The target is an OTU domain-containing protein from Macrosiphini.

Target sequence: MPKKSKPLTTPKKLIDVLGDGNCWYRCISLWINGSEEHHELVRLKLYQFFMTDNRVRAYVGDIDSYLDINPLNVIGTWATDVEIFATALMLNTNIYIYSDYHKSWQLFGKNGNYKDGVRVNENCLYMCHINRNHYSVVADVNDK

Starting nanobody binder, numbered sequentially along the chain: EVQLVESGGGLVQAGGSLRLSCVASGITISKHLMAWYRQPPGNERDWVATILRSATEYADSVKGRFTVSRDNAKNTLYLQMNSLEPEDTATYYCWDNYKRIWGQGTLVTVSS

Predicted complex (target, then binder):
Amino acid sequence: MPKKSKPLTTPKKLIDVLGDGNCWYRCISLWINGSEEHHELVRLKLYQFFMTDNRVRAYVGDIDSYLDINPLNVIGTWATDVEIFATALMLNTNIYIYSDYHKSWQLFGKNGNYKDGVRVNENCLYMCHINRNHYSVVADVNDK
Amino acid sequence: EVQLVESGGGLVQAGGSLRLSCVASGITISKHLMAWYRQPPGNERDWVATILRSATEYADSVKGRFTVSRDNAKNTLYLQMNSLEPEDTATYYCWDNYKRIWGQGTLVTVSS
């Protein structure tokens, strides 16, 4: 974790997880539990949040139709931006994602805000989106 | 055809145990979020337990007494019910949350 008001530069150190369709949930489990092994529980909790949170419902609209295409309730289904949005709400934390494709950071805010830019701060989750198909945890960023 | 078939219900004395089974055919349920519900006589269907692979959740009323599990080789979901009480009397249903299908139910009657 960057300590103080450090500029959000490129990722320096990554902690990798098993590269399967559960990698988002593995990253979240690693962050909140210290191990990727509880990723099934993370997925279950996110599903329960999905089905009960009014902000997620407002964002998605027809949840049943969304799940027909992106079945969060099936092990191995890849997370989309919708699950990332919901994760930030569920955990009440900002999530920064570096895309190695776009070479830039994206913010998924704890209040459902995507476009509010914030400087790096403690108590946030930092991830890297690799090859548009895998997530890893960012443990540190370069100084400059 | 896709089916969920529950079995194992019956009459049992309070304090007893039963194990319910839900056998799936026409689909593989190993990766699906699955659940047990129950419907007491004259009441609405109540959630009992949920399982996603190895992750489980239970209604407060059954926590510590009921255990949901699965056998992927047999494509079967189980509900182990211990320390049964008359309030557990209900028809028990298996639910595949992904396919949105119910089983036909199995009746459990707990007598004092």

All structures and binding outcomes here are predictions from modelled interfaces, and none was measured.

## Design 1: R53K and A55I

The replacements R53K and A55I, both in the binder's CDR2, were flagged as probably binding far more loosely than the parent, which was the starting sequence. Arg53 had rested against the target's Glu40 and Ile75, and Ala55 against its Glu40 and Leu41. The new design could not be placed reliably on the target. A branched isoleucine may have crowded the space that suited alanine, but its effect could not be separated from that of the lysine. Neither was kept.

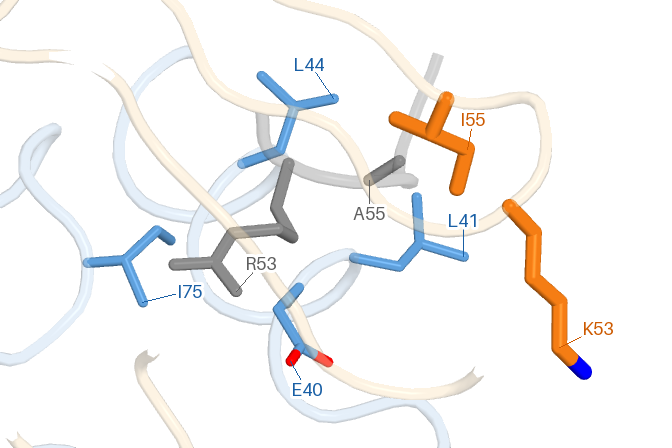
A55I and R53K are shown near target Glu40, Leu41, Leu44 and Ile75, with old side chains gray, new ones orange and target residues blue. Here and below, any dashes link polar atoms that lie close in one sampled model; the description keeps to bonds found in a majority of the models.

## Design 2: L52F

When L52F was introduced, the predicted complex was much weaker. In the parent, Leu52 of CDR2 lay between the target's helical residues Arg43 and Leu44 and its loop residue Ile75. With phenylalanine, no dependable binding arrangement emerged. Both side chains are hydrophobic, so the size and rigidity of the ring were the likely problem. Leucine stayed.

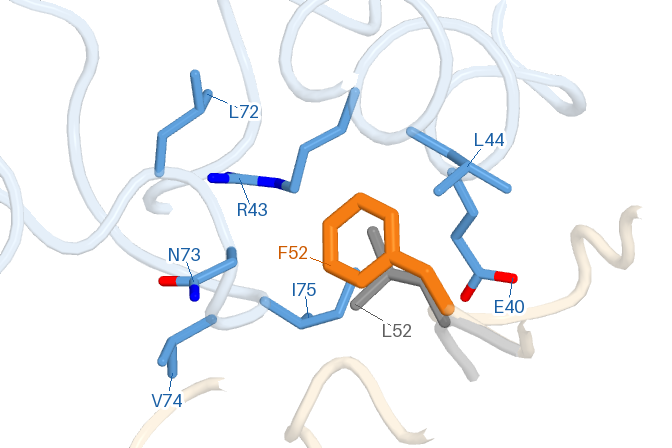
L52F is laid onto the parent's pose near target Arg43, Leu44, Asn73, Val74 and Ile75.

## Design 3: K31G

The CDR1 replacement K31G left predicted affinity about where it was. Binder Lys31 had leaned against target Ile75 and formed a hydrogen bond with it, backbone to backbone. Glycine lost the packing but kept the bond, which needs no side chain. This suggested that the lysine side chain contributed little. The parent was retained.

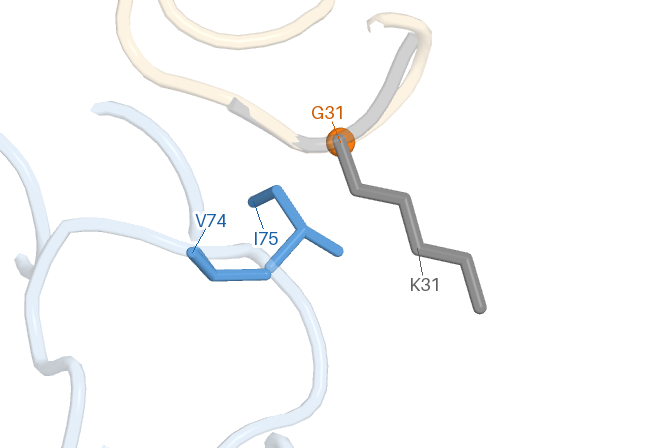
K31G is shown beside target Val74 and Ile75.

## Design 4: Y98F and R100S

After Y98F and R100S in CDR3, predicted affinity was sharply reduced. Binder Tyr98 had covered the target's Pro71 and Val74, while Arg100 lay against Asp64 and formed salt bridges with Asp64 and Asp68. The altered binder had no trustworthy modelled position. Phenylalanine removes only a hydroxyl, whereas serine gives up both the charge and the reach of arginine. R100S was therefore the likelier cause, though it was never tested alone. Both were dropped.

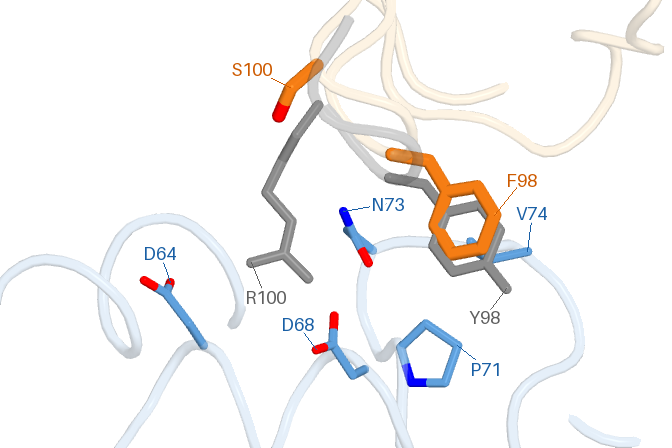
Y98F and R100S are shown with target Asp64, Asp68, Pro71 and Val74.

## Design 5: R53E and E57D

The predicted effect of R53E and E57D on binding, judged against the parent, was an improvement. Binder Glu53 kept the arginine's packing against target Glu40 and Ile75, although it brought a negative charge close to that of Glu40. Binder Glu57 had touched target Leu44 and formed a salt bridge with Lys45. The shorter Asp57 gave these up for a hydrogen bond to Gln48.

The contacts did not readily explain the gain, since neighbouring like charges usually repel, and neither replacement could be credited individually. Both were carried forward in the new parent.

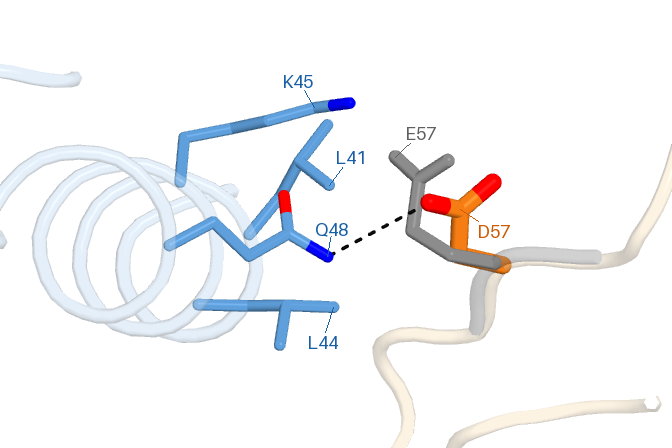
E57D is shown with target Leu41, Leu44, Lys45 and Gln48.

## Design 6: N97S

N97S, in CDR3, was flagged as probably tighter than the parent. Binder Asn97 had rested against and hydrogen-bonded to target Tyr47, with a backbone hydrogen bond to Asn73. Serine let go of Tyr47, kept the backbone bond, and added further hydrogen bonding and packing with Asn73.

Elsewhere, binder Thr50 came against target Leu44, and Asp57 gained a salt bridge with Lys45. The smaller polar side chain may have let the binder settle more closely against both loop and helix. This design became the parent, carrying R53E, E57D and N97S.

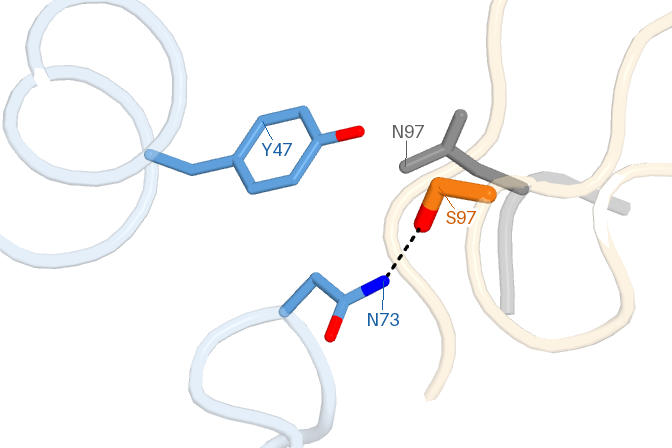
N97S is shown with target Tyr47 and Asn73.

## Design 7: H32Y and Y98R

With H32Y and Y98R introduced, the complex was predicted to be weaker. In CDR1, Tyr32 touched target Val74 as histidine had. In CDR3, Arg98 kept the tyrosine's contact with Pro71 but lost Val74. Binder Trp95 gained packing against target Tyr47, while binder Leu33 lost its packing against Asn73. A poorer fit along the target loop may have outweighed the new contact, though either replacement could have been responsible. Neither was adopted.

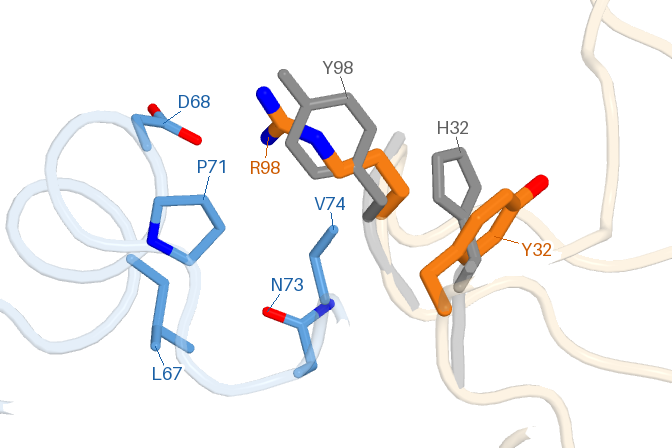
Y98R and H32Y are shown near target Asp68, Pro71, Asn73 and Val74.

## Design 8: A55Y

The replacement A55Y weakened predicted affinity. Tyrosine kept the alanine's contacts with target Glu40 and Leu41, reached Leu44, and added a backbone hydrogen bond to Glu40. Its neighbours shifted too: binder Leu52 now touched Glu40, and Glu53 exchanged its packing against Glu40 for a backbone hydrogen bond.

Binder Asp57, however, lost both its salt bridge with Lys45 and its hydrogen bond to Gln48. The ring apparently won local contacts at the expense of polar ones farther along the helix. Alanine was retained.

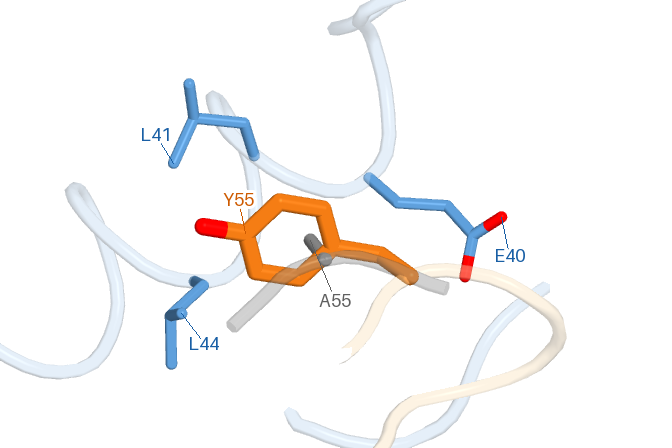
A55Y is shown with target Glu40, Leu41 and Leu44.

## Design 9: I51L and L52F

Modelled affinity after I51L and L52F was greatly reduced. Binder Ile51 had only grazed target Leu44, and Leu51 made no lasting contact. Phe52 kept the leucine's contacts with Arg43, Leu44 and Ile75 and extended to Asn73 and Val74.

Touching more of the target evidently did not mean fitting it better. Because L52F had also fared badly alone in design 2, the ring was the probable cause, although these contacts did not show why. The parent was unchanged.

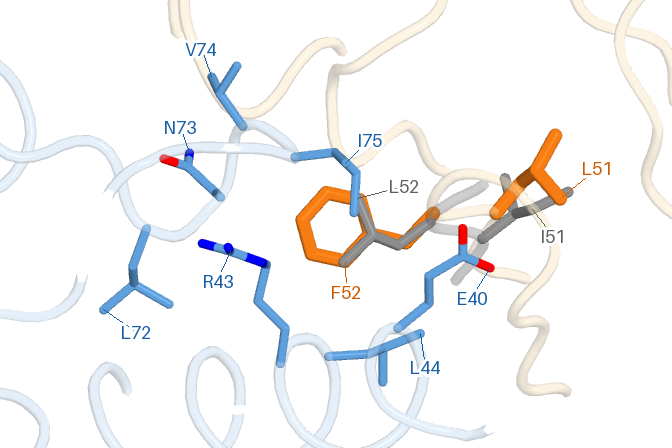
L52F and I51L are shown near target Arg43, Leu44, Asn73, Val74 and Ile75.

## Design 10: L33F

Relative to the parent, the computed effect of L33F on binding was a large reduction. Leu33 of CDR1 had nestled among the target's Leu44, Tyr47 and Asn73, with its backbone hydrogen-bonded to that of Asn73. The phenylalanine design yielded no reliable complex. This junction of helix and loop probably had too little room for a ring, and making room could have disturbed the backbone bond. Leucine was kept.

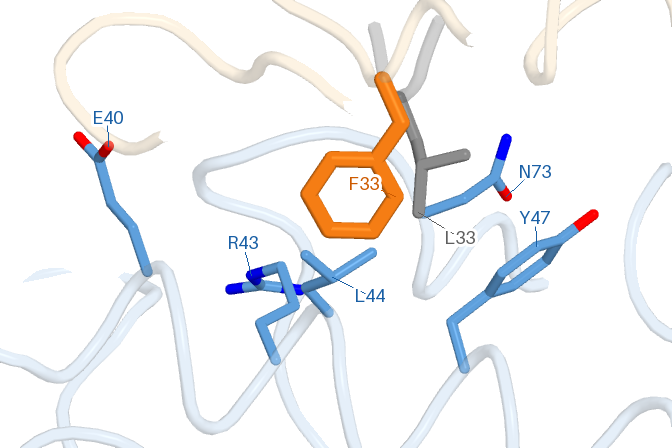
L33F is shown with target Arg43, Leu44, Tyr47 and Asn73.

## Design 11: K31H and L33F

K31H with L33F was flagged as probably far looser than the parent. Binder Lys31 and Leu33 had held the target loop through backbone hydrogen bonds to Ile75 and Asn73, respectively, and this design again lacked a credible position on the target. L33F alone had been enough to do that, so little could be learned about His31 beyond its failure to compensate. Both were discarded.

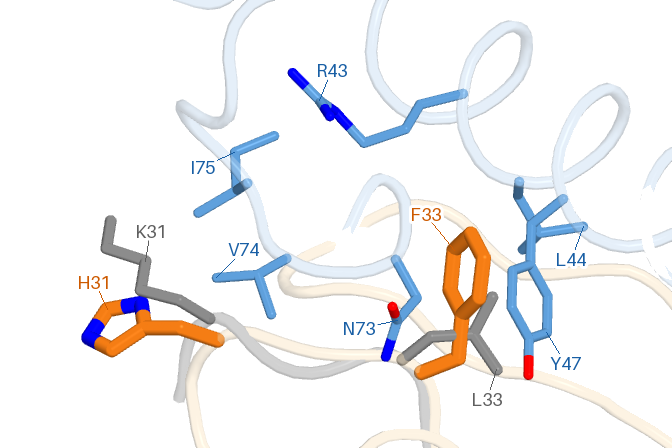
L33F and K31H are shown near target Leu44, Tyr47, Asn73, Val74 and Ile75.

## Design 12: L52I

When L52I was introduced, the predicted strength of the complex was essentially no different. Isoleucine preserved the leucine's contacts with target Arg43, Leu44 and Ile75 and added Asn73, while binder Asp57 came against Leu44. Set beside the phenylalanine designs, this suggested that the site accepted an aliphatic side chain of leucine's size, with some freedom in branching. With no clear gain, the parent stayed.

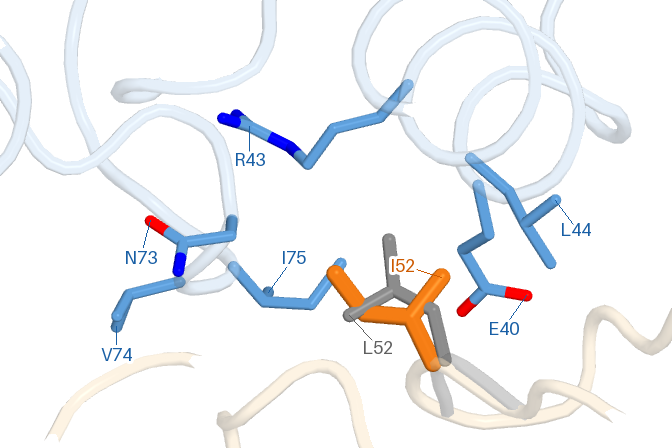
L52I is shown with target Arg43, Leu44, Asn73 and Ile75.

## Design 13: E53H and S97M

Together, E53H and S97M severely weakened predicted affinity. Binder Glu53 had lain against target Glu40 and Ile75, and Ser97 had hydrogen-bonded to Asn73. No convincing arrangement was found for the new design. Methionine is longer than serine and lacks its hydroxyl, so it plausibly spoiled the fit at Asn73, but the histidine may also have contributed. Neither was carried forward.

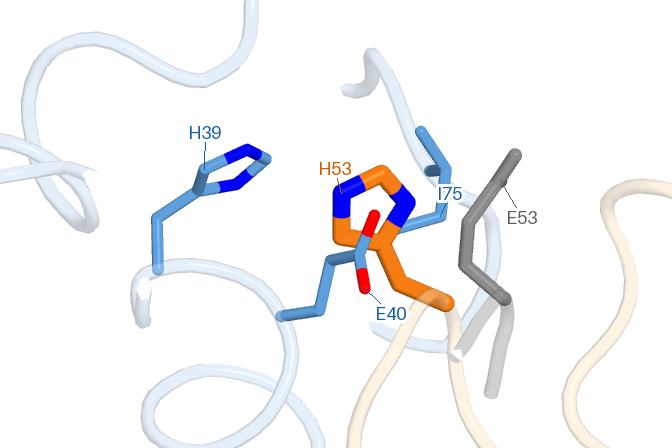
E53H is laid onto the parent's pose near target His39, Glu40 and Ile75.

## Design 14: Y98K

Expected affinity after Y98K was about unchanged. Binder Lys98 touched target Pro71 and Val74, as tyrosine had, presumably using the hydrocarbon part of its side chain. An aromatic ring thus seemed unnecessary here. Positive charge at this position was also unlikely to be the whole explanation for design 7, where arginine had lost Val74 and H32Y was present too. The parent kept Tyr98.

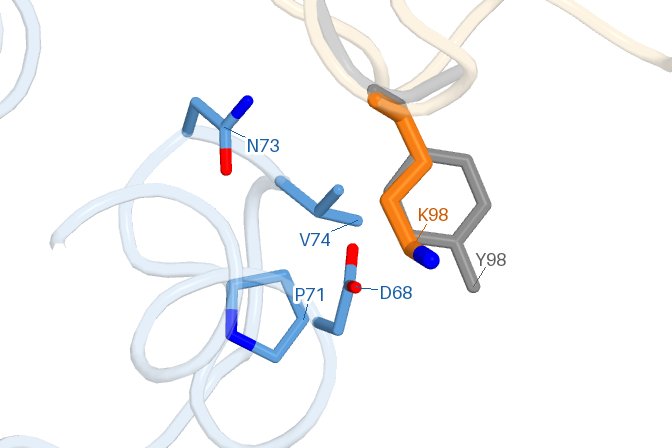
Y98K is shown with target Asp68, Pro71, Asn73 and Val74.

## Design 15: K31L and W95Y

Judged against the parent, K31L and W95Y had a roughly neutral effect on predicted binding. Binder Leu31 preserved both the packing and the backbone hydrogen bond with target Ile75. In CDR3, Trp95 had only brushed target Tyr47, and Tyr95 made no consistent contact. Binder Ser97 shifted its packing from Asn73 to Tyr47, and Asp57 lost its hydrogen bond to Gln48. As with glycine in design 3, the backbone seemed to be what mattered at position 31. Neither replacement was kept.

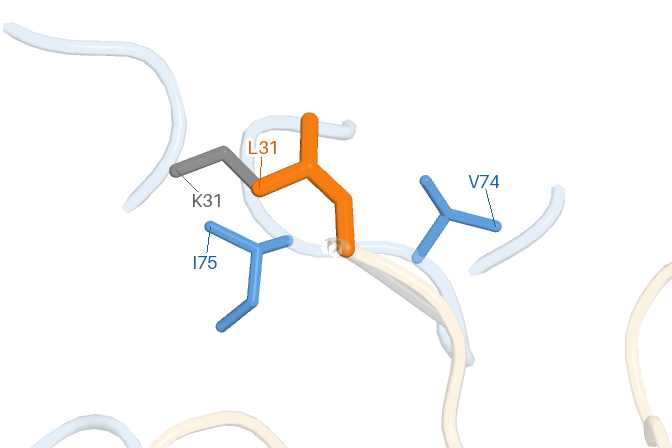
K31L is shown beside target Val74 and Ile75.

## Design 16: L33I and E53I

L33I with E53I was flagged as probably binding much more loosely than the parent. Binder Ile33 still touched target Leu44, Tyr47 and Asn73 and kept the backbone hydrogen bond. Ile53 still touched Glu40 and Ile75, and the pairing of like charges was gone. These contacts did not account for the loss. Isoleucine branches close to the backbone and might have strained either loop, but neither replacement was tested alone. Both were rejected.

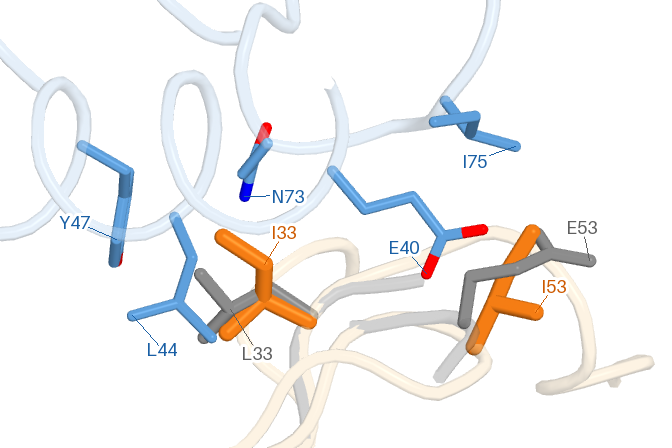
L33I and E53I are shown with target Glu40, Leu44, Tyr47, Asn73 and Ile75.

## The final design and the target's preferences

The best design overall was design 6, carrying R53E, E57D and N97S. It was predicted to bind far better than the starting nanobody, with a confidently modelled interface.

Final sequence: EVQLVESGGGLVQAGGSLRLSCVASGITISKHLMAWYRQPPGNERDWVATILESATDYADSVKGRFTVSRDNAKNTLYLQMNSLEPEDTATYYCWDSYKRIWGQGTLVTVSS

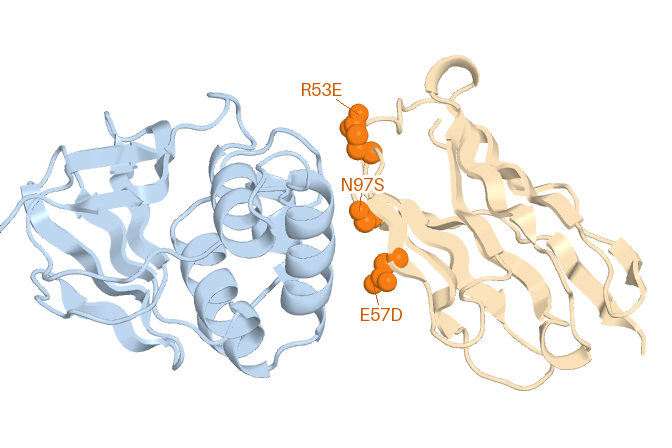
The whole final complex is shown with the target pale blue, the binder pale orange and side chains that differ from the start as orange spheres.

The predictions favored a binder that bridged the target's helix around Leu44 and its loop from Pro71 to Ile75. Binder Leu33 and leucine or isoleucine at 52 suited the junction, with Thr50 alongside. Backbone hydrogen bonds from binder positions 31, 33 and 97 held the loop, and the small, polar Ser97 was preferred to asparagine. Binder His32 and Tyr98 covered the loop's Val74. Position 31 accepted glycine or leucine, and position 98 accepted lysine.

Along the helix, the predictions favored a small Ala55, beside Ser54 hydrogen-bonded to target Glu40. They also favored Glu53 and Asp57 as a pair, with Asp57 reaching target Lys45 and Gln48. Binder Arg100 supplied positive charge to target Asp64 and Asp68 and appeared worth preserving.

The predictions argued against phenylalanine at binder positions 33 and 52 and tyrosine at 55. Methionine at 97, isoleucine at 33 or 55, and lysine, histidine or isoleucine at 53 were suspect, though tested only in combinations. Above all, they argued against adding bulk simply to touch more of the target.